Student: The target is a bacterial ABC transporter domain-containing protein.

Target sequence: MTGDHSFRGVLVDDLRVQFGTVEAVAGVDLRVDQGQAMALLGRNGAGKSTTMRVLAGVVPPSGGYAVVGGHDVREESLDAKRVVGYCPDVGGLVPRATPWEHLQLNARLRGLVDWEARGRALLERFDLGDVAHRVTAGFSHGMSRRLSVVLAALHEPAVLLLDEPFDGVDPVGVEATFEVIQDARAGGAAVIVSTHLRDLAVEVCSEVAVLRGGTRMATISSGFMAGDEGARAYRALLAG

Starting minibinder: MGIFVLLTILIVLIVRYRKTKSSKEKEKLIEEIDELLEEIKKELNEEILKDFIKEMKENKESYKIYASQFVDVSDIF

Computed backbone of the complex, before any changes:
Amino acid sequence: MTGDHSFRGVLVDDLRVQFGTVEAVAGVDLRVDQGQAMALLGRNGAGKSTTMRVLAGVVPPSGGYAVVGGHDVREESLDAKRVVGYCPDVGGLVPRATPWEHLQLNARLRGLVDWEARGRALLERFDLGDVAHRVTAGFSHGMSRRLSVVLAALHEPAVLLLDEPFDGVDPVGVEATFEVIQDARAGGAAVIVSTHLRDLAVEVCSEVAVLRGGTRMATISSGFMAGDEGARAYRALLAG
Amino acid sequence: MGIFVLLTILIVLIVRYRKTKSSKEKEKLIEEIDELLEEIKKELNEEILKDFIKEMKENKESYKIYASQFVDVSDIF
């Protein structure tokens, strides 16, 4: 079967990331096909954000490899970045820029045409229309989260990476994020969502990868994870 | 478009120029950078530049994460 298919999803093979003496990712394997959504579930420090940062091209791997949309994140860095939309767990906004200016920045740097109608619609969907022209330095955590999802979605990426997109976000913002994920999947994108919230993970994704200590402990269907047996298995994996 | 936004674009384009090996792509980037510099010259002064440098220093990680979505900046920050 290898070589018979054009793979345009996400493939992570024995990924390792080391910062000094700390091994933040100690051998992670993941596969997310086009049109599928996978959750990364686990406690803080499990390697979720570091794995996402490698896929987004923020941090280079120390070992192993990662491919997004058919592009190796190290060897084809610019091509990989072009097909990725990334909502970081923290930061990633220009504090003296407004939401509208962020849309202008992204559109210009990605060479987008005819983006304004979509950008406006996304801001409205995330209840950011009234603040579209206020600098983001004063935004609440939830407002920054919502804007980061908008920016990740603007260019309709082949790979959508959302790191803790629900943190500090009200039900309207959660629903808007679900719609973005559903739309991306319908368009053939591979989606990865990092969260510590089991119920949200199983609601929006078809599979859940449980991370602990910088490794993937298990990959579990959302159907199984949603039940009592799945909840007990998850707690056992975290307790370890 | 605010001056901080234009300066942010400039940084990304300069890094992209330095990292691109295609001479056709470099020529296109030079044209983009020149056009942007003419726009920036209309509003830039020494005080604004100092304010922008301070802003970047105080928000280094956020600017790094933002710029990383478009170019490899691992060797810059």

Tutor: Every structure and every effect on binding here is a computed prediction, not a measurement.

Student: The binder's Lys64, in helix 4, has no lasting contact with the target. Is K64W good or bad for binding?

Tutor: Bad, by prediction. The tryptophan only grazes the target's Val58, and binder Glu61 gains a salt bridge to target Arg53. These contacts don't explain the loss. We keep the starting sequence as the working design.

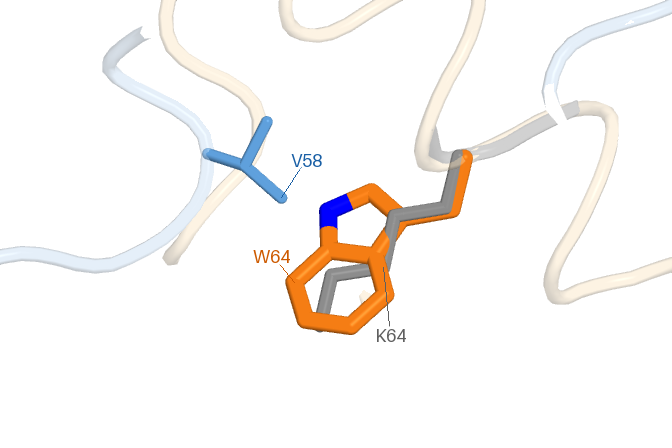
K64W near target Val58, with the old side chain gray, the new one orange and target residues blue. In every panel, a dashed line is a polar contact in that particular model; some don't hold up in repeat predictions, and the text doesn't count them.

Student: Thr8, in the binder's first helix, rests against target Leu105. Is binding gained or reduced with T8V?

Tutor: Gained, in the prediction. Valine meets the same leucine, but with a methyl in place of threonine's hydroxyl, which probably suits that nonpolar neighbor better. This mutant becomes the working design.

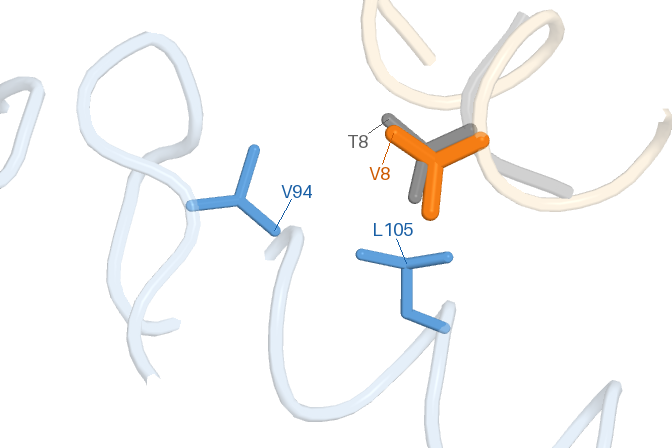
T8V with the target's Val94 and Leu105.

Student: Binder Asp51, in helix 3, forms a salt bridge with target Arg96. Does the D51R mutant bind more tightly than the working design?

Tutor: No, predicted binding is weaker. Arginine finds no steady partner. The likely cost is losing the salt bridge and bringing like charges together, so Asp51 stays.

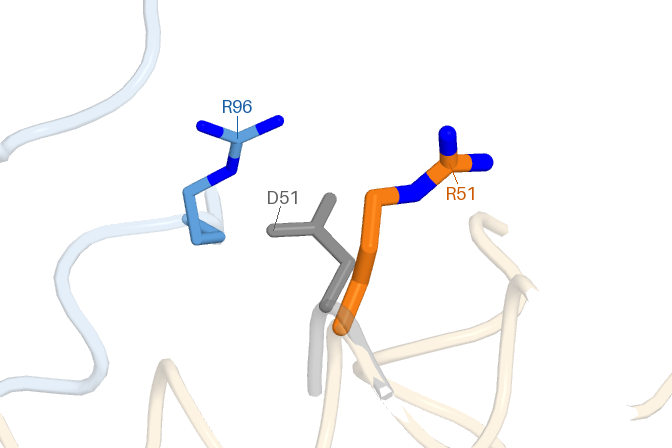
D51R with the target's Arg96.

Student: Phe4, in binder helix 1, lies against that same Arg96. Is F4L good or bad?

Tutor: Neither, as modelled. Leucine touches the target's Arg96 and Ala97, while binder Gly2 loses its backbone hydrogen bond to target Glu101 and binder Val5 leaves Ala97. The ring seems dispensable, but we keep Phe4.

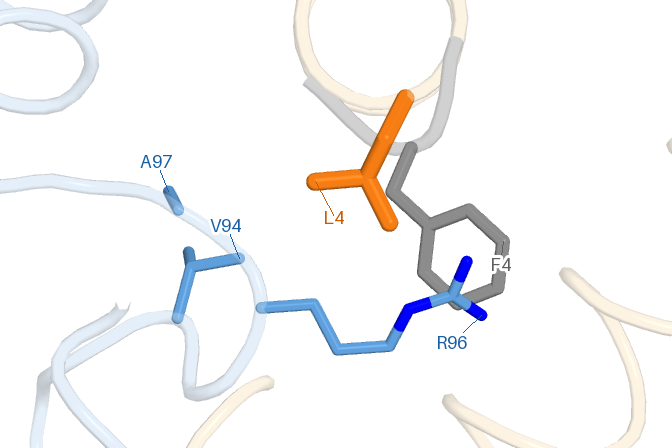
F4L with the target's Val94, Arg96 and Ala97.

Student: Glu55, in binder helix 3, also leans on target Arg96. Is binding gained or reduced with E55D?

Tutor: Neither; it's predicted to stay about level. The shorter aspartate just brushes target Pro95 and Arg96, and binder Val5 loses target Ala97. Close packing here may matter little. Glu55 stays.

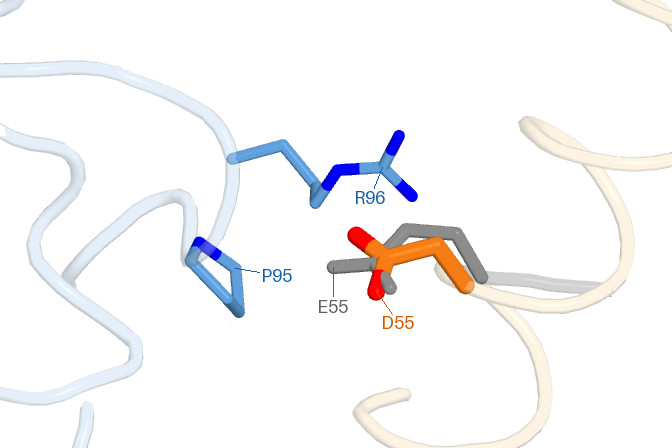
E55D with the target's Pro95 and Arg96.

Student: Tyr66, in binder helix 4, touches target Gly92, Val94 and Leu105 and hydrogen-bonds to Asn106. Does Y66W bind more tightly?

Tutor: No, computed binding is essentially unchanged. Tryptophan keeps the packing and reaches target Leu109, but gives up the hydrogen bond. Binder Asp72 gains a hydrogen bond to target Ser77, while binder Gln69 leaves target Tyr86. The changes may offset each other, and we don't adopt it.

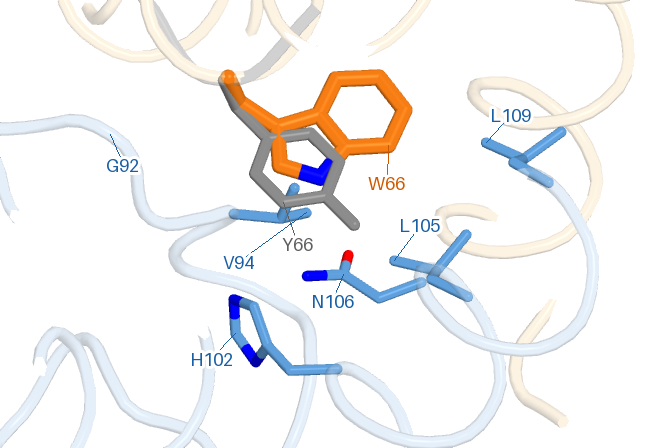
Y66W with the target's Gly92, Val94, Leu105, Asn106 and Leu109.

Student: Back to binder Phe4, against target Arg96. Is F4I good or bad?

Tutor: Neither, the prediction says. Isoleucine still meets Arg96, though binder Val5 loses target Ala97. A branched side chain apparently covers the arginine about as well as a ring. Phe4 remains.

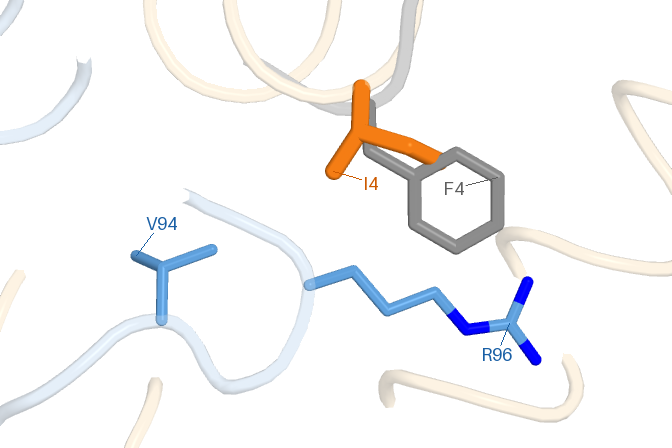
F4I with the target's Val94 and Arg96.

Student: The working design's Val8 touches target Leu105. Is binding gained or reduced with V8L?

Tutor: Neither is expected. Leucine reaches target Val94 as well as Leu105, to no clear benefit. Being nonpolar seems to count for more here than being larger. We keep Val8.

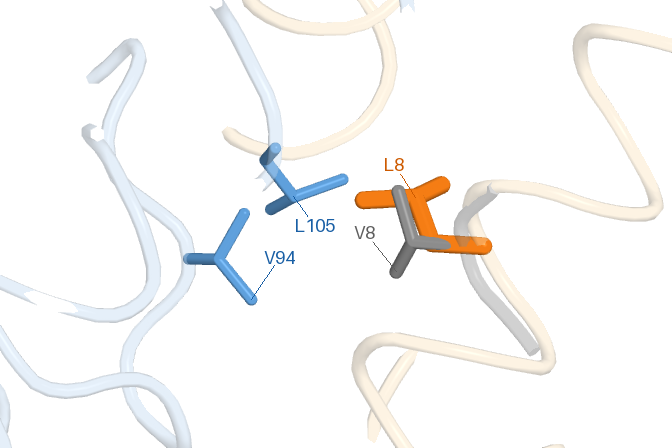
V8L with the target's Val94 and Leu105.

Student: What about F4Y, replacing the binder phenylalanine that lies along target Arg96? Is that mutant tighter?

Tutor: No, modelled binding is much the same. Tyrosine keeps the contact and hydrogen-bonds to Arg96, and binder Glu32 gains a salt bridge with target Arg108. Exposed polar pairs compete with water, which may be why they add so little. It isn't carried forward.

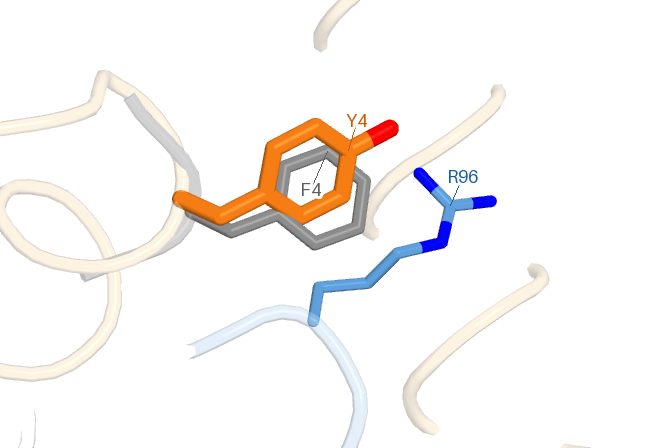
F4Y with the target's Arg96.

Student: Y66F removes the binder hydroxyl at the site that bonds to target Asn106 and touches Gly92, Val94 and Leu105. Good or bad?

Tutor: Neither, by prediction. Phenylalanine keeps the packing and adds target Leu109. As with tryptophan, the hydrogen bond goes at no net cost, suggesting it isn't essential. The working design is unchanged.

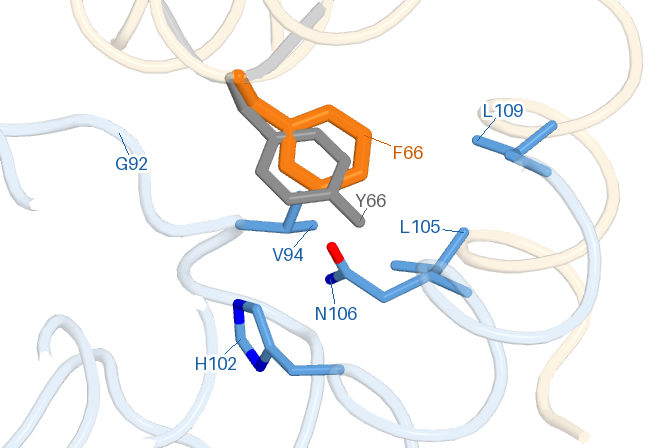
Y66F with the target's Gly92, Val94, Leu105, Asn106 and Leu109.

Student: Binder Asp51 pairs with target Arg96. Is binding gained or reduced with D51E?

Tutor: Neither; computed binding holds steady. Glutamate preserves the salt bridge. Taken with the arginine mutant, this suggests that charge matters more than length. Asp51 stays.

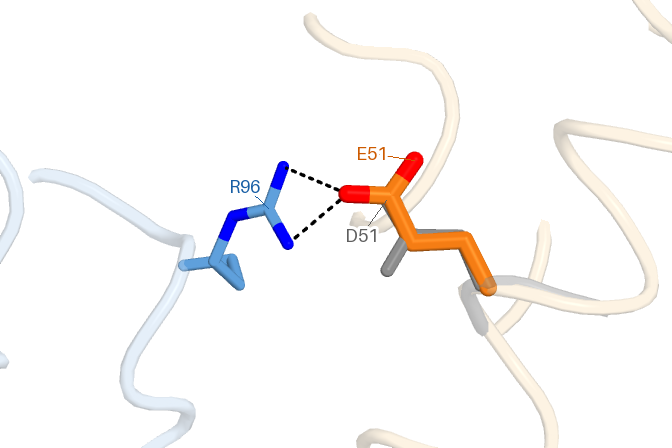
D51E with the target's Arg96.

Student: Val71, in the binder's loop after helix 4, lightly touches target Leu78 and Lys81. Does V71W bind more tightly?

Tutor: No, it's predicted to bind far more weakly. Tryptophan sits against Leu78 and no longer brushes Lys81, which hardly explains so large a drop. Its bulk may be hard to accommodate here. We keep valine.

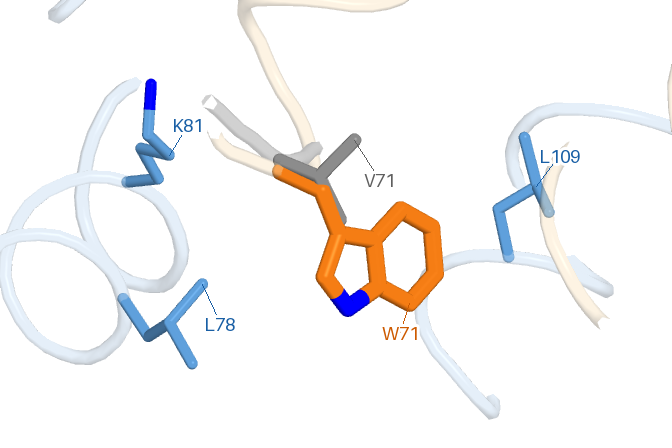
V71W with the target's Leu78, Lys81 and Leu109.

Student: Gly2, in the binder's opening loop, hydrogen-bonds through its backbone to target Glu101. Is G2P good or bad?

Tutor: Neither, as modelled. Proline has no backbone NH to donate and rests against Glu101 instead, while binder Val5 loses target Ala97. The new packing may make up for the bond. Gly2 stays.

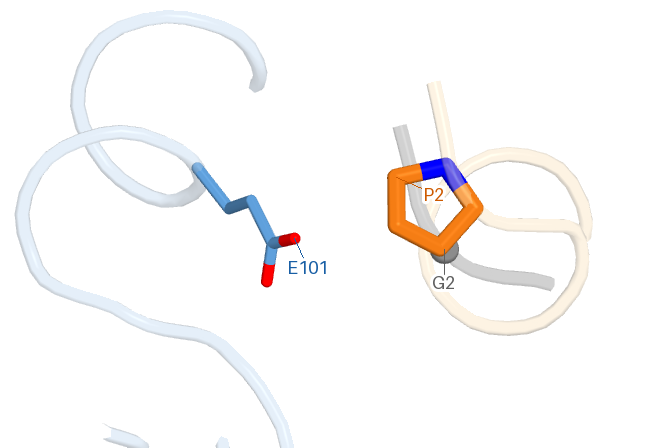
G2P with the target's Glu101.

Student: Phe70, in binder helix 4, contacts target Asn106, Leu109 and Arg110. Is binding gained or reduced with F70L?

Tutor: Neither; the prediction hardly moves. Leucine loses Asn106 but keeps Leu109 and Arg110, so a smaller hydrophobic group seems sufficient. We stay with Phe70.

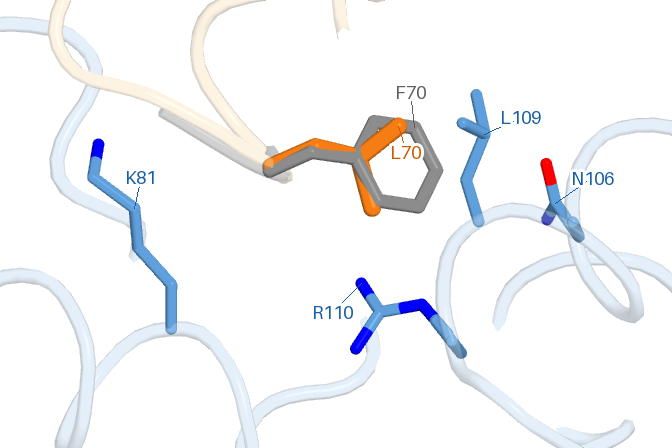
F70L with the target's Lys81, Asn106, Leu109 and Arg110.

Student: Binder Tyr66 still sits among target Gly92, Val94 and Leu105, bonded to Asn106. Does Y66L bind more tightly than the working design?

Tutor: Yes, it's predicted to bind more tightly. Leucine itself keeps only Gly92 and Leu105. Elsewhere, binder Phe4 gains target Val94, and binder Ile9 and Leu13 gain target Leu109, while binder Val5 and Asn59 lose target Ala97 and Pro95, respectively. Since neither aromatic replacement helped, the smaller side chain may be letting helix 1 settle more snugly on the target. The working design now carries T8V/Y66L.

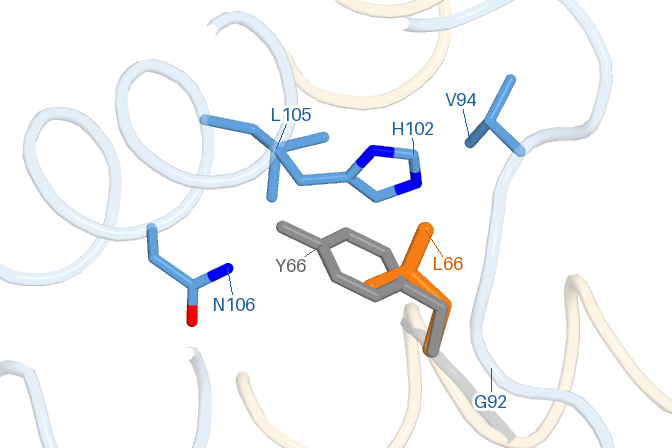
Y66L with the target's Gly92, Val94, Leu105 and Asn106.

Student: Thr20, in the binder's loop after helix 1, makes no stable contact with the target. Is T20S good or bad?

Tutor: Neither, by prediction. Serine makes none either, as seems reasonable for a conservative substitution away from the interface. Thr20 stays.

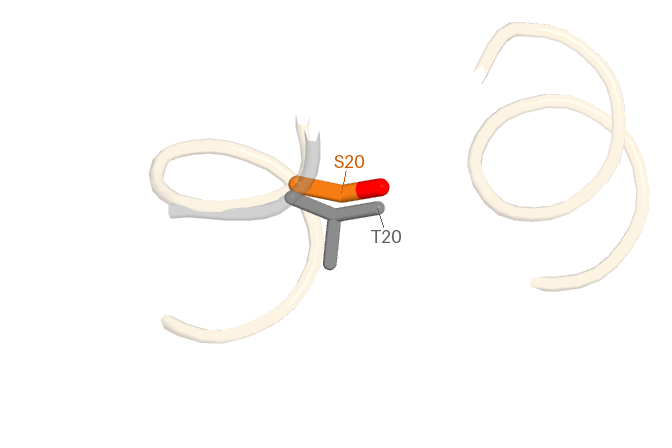
T20S, with no target residue close enough to be drawn.

Student: In this working design, binder Glu55 touches both Pro95 and Arg96 of the target. Is binding gained or reduced with E55D now?

Tutor: Neither; it's again predicted to be about the same. Aspartate only skims target Val94, Pro95 and Arg96, while binder Asn59 regains Pro95. Either acid seems acceptable, and we keep glutamate.

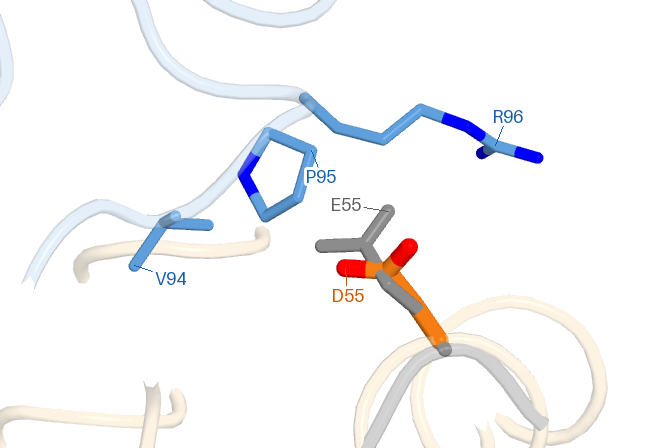
E55D with the target's Val94, Pro95 and Arg96.

Student: Leu6, in binder helix 1, grazes target Arg108. Does the L6A mutant bind more tightly?

Tutor: No, modelled binding is essentially unchanged. Alanine has no steady target contact. Binder Met1 also leaves target Gln104, binder Glu39 loses its salt bridge to Arg108, and binder Ser62 loses its backbone-to-backbone hydrogen bond with target Gly92. These interactions seem to add little overall. Leu6 stays.

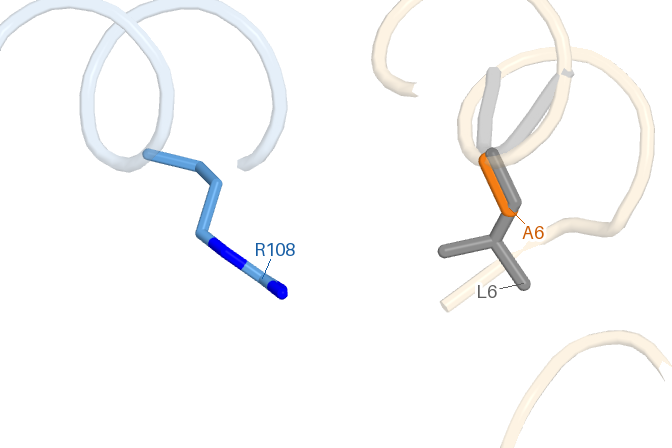
L6A with the target's Arg108.

Student: Which design comes out best?

Tutor: T8V/Y66L. It is predicted to bind better than the starting design, with a confidently modelled interface.

Its sequence: MGIFVLLVILIVLIVRYRKTKSSKEKEKLIEEIDELLEEIKKELNEEILKDFIKEMKENKESYKILASQFVDVSDIF

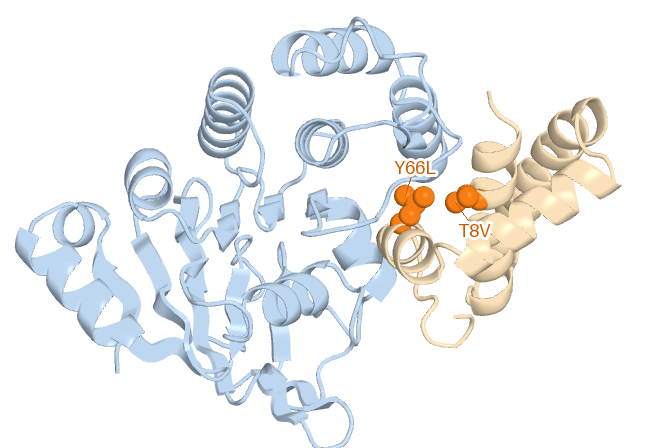
The final complex, with the target pale blue, the binder pale orange and the side chains that differ from the start as orange spheres.

Student: So what does this target want from a binder?

Tutor: The predictions favor nonpolar cover over the target's Leu105 and Leu109, supplied by binder Val5, Val8, Ile9, Val12, Leu13, Leu66 and Phe70. At position 8, valine does better than threonine, and leucine does about as well as valine. At 66, leucine is favored over the aromatic residues, even without a hydrogen bond to target Asn106. Position 70 takes phenylalanine or leucine.

Around target Arg96, they favor an acid of either length at binder position 51, while 55 accepts either acid and 4 accepts phenylalanine, tyrosine, leucine or isoleucine. Binder Arg16, Ser62 and Ser68 add hydrogen bonds to the target's Leu109, its Gly92 and Leu93, and its Lys81, respectively, though no substitution tests those positions.

The binder substitutions to avoid are arginine at 51 and tryptophan at 64 or, above all, at 71. Here a bigger side chain or an extra contact does not in itself improve predicted binding.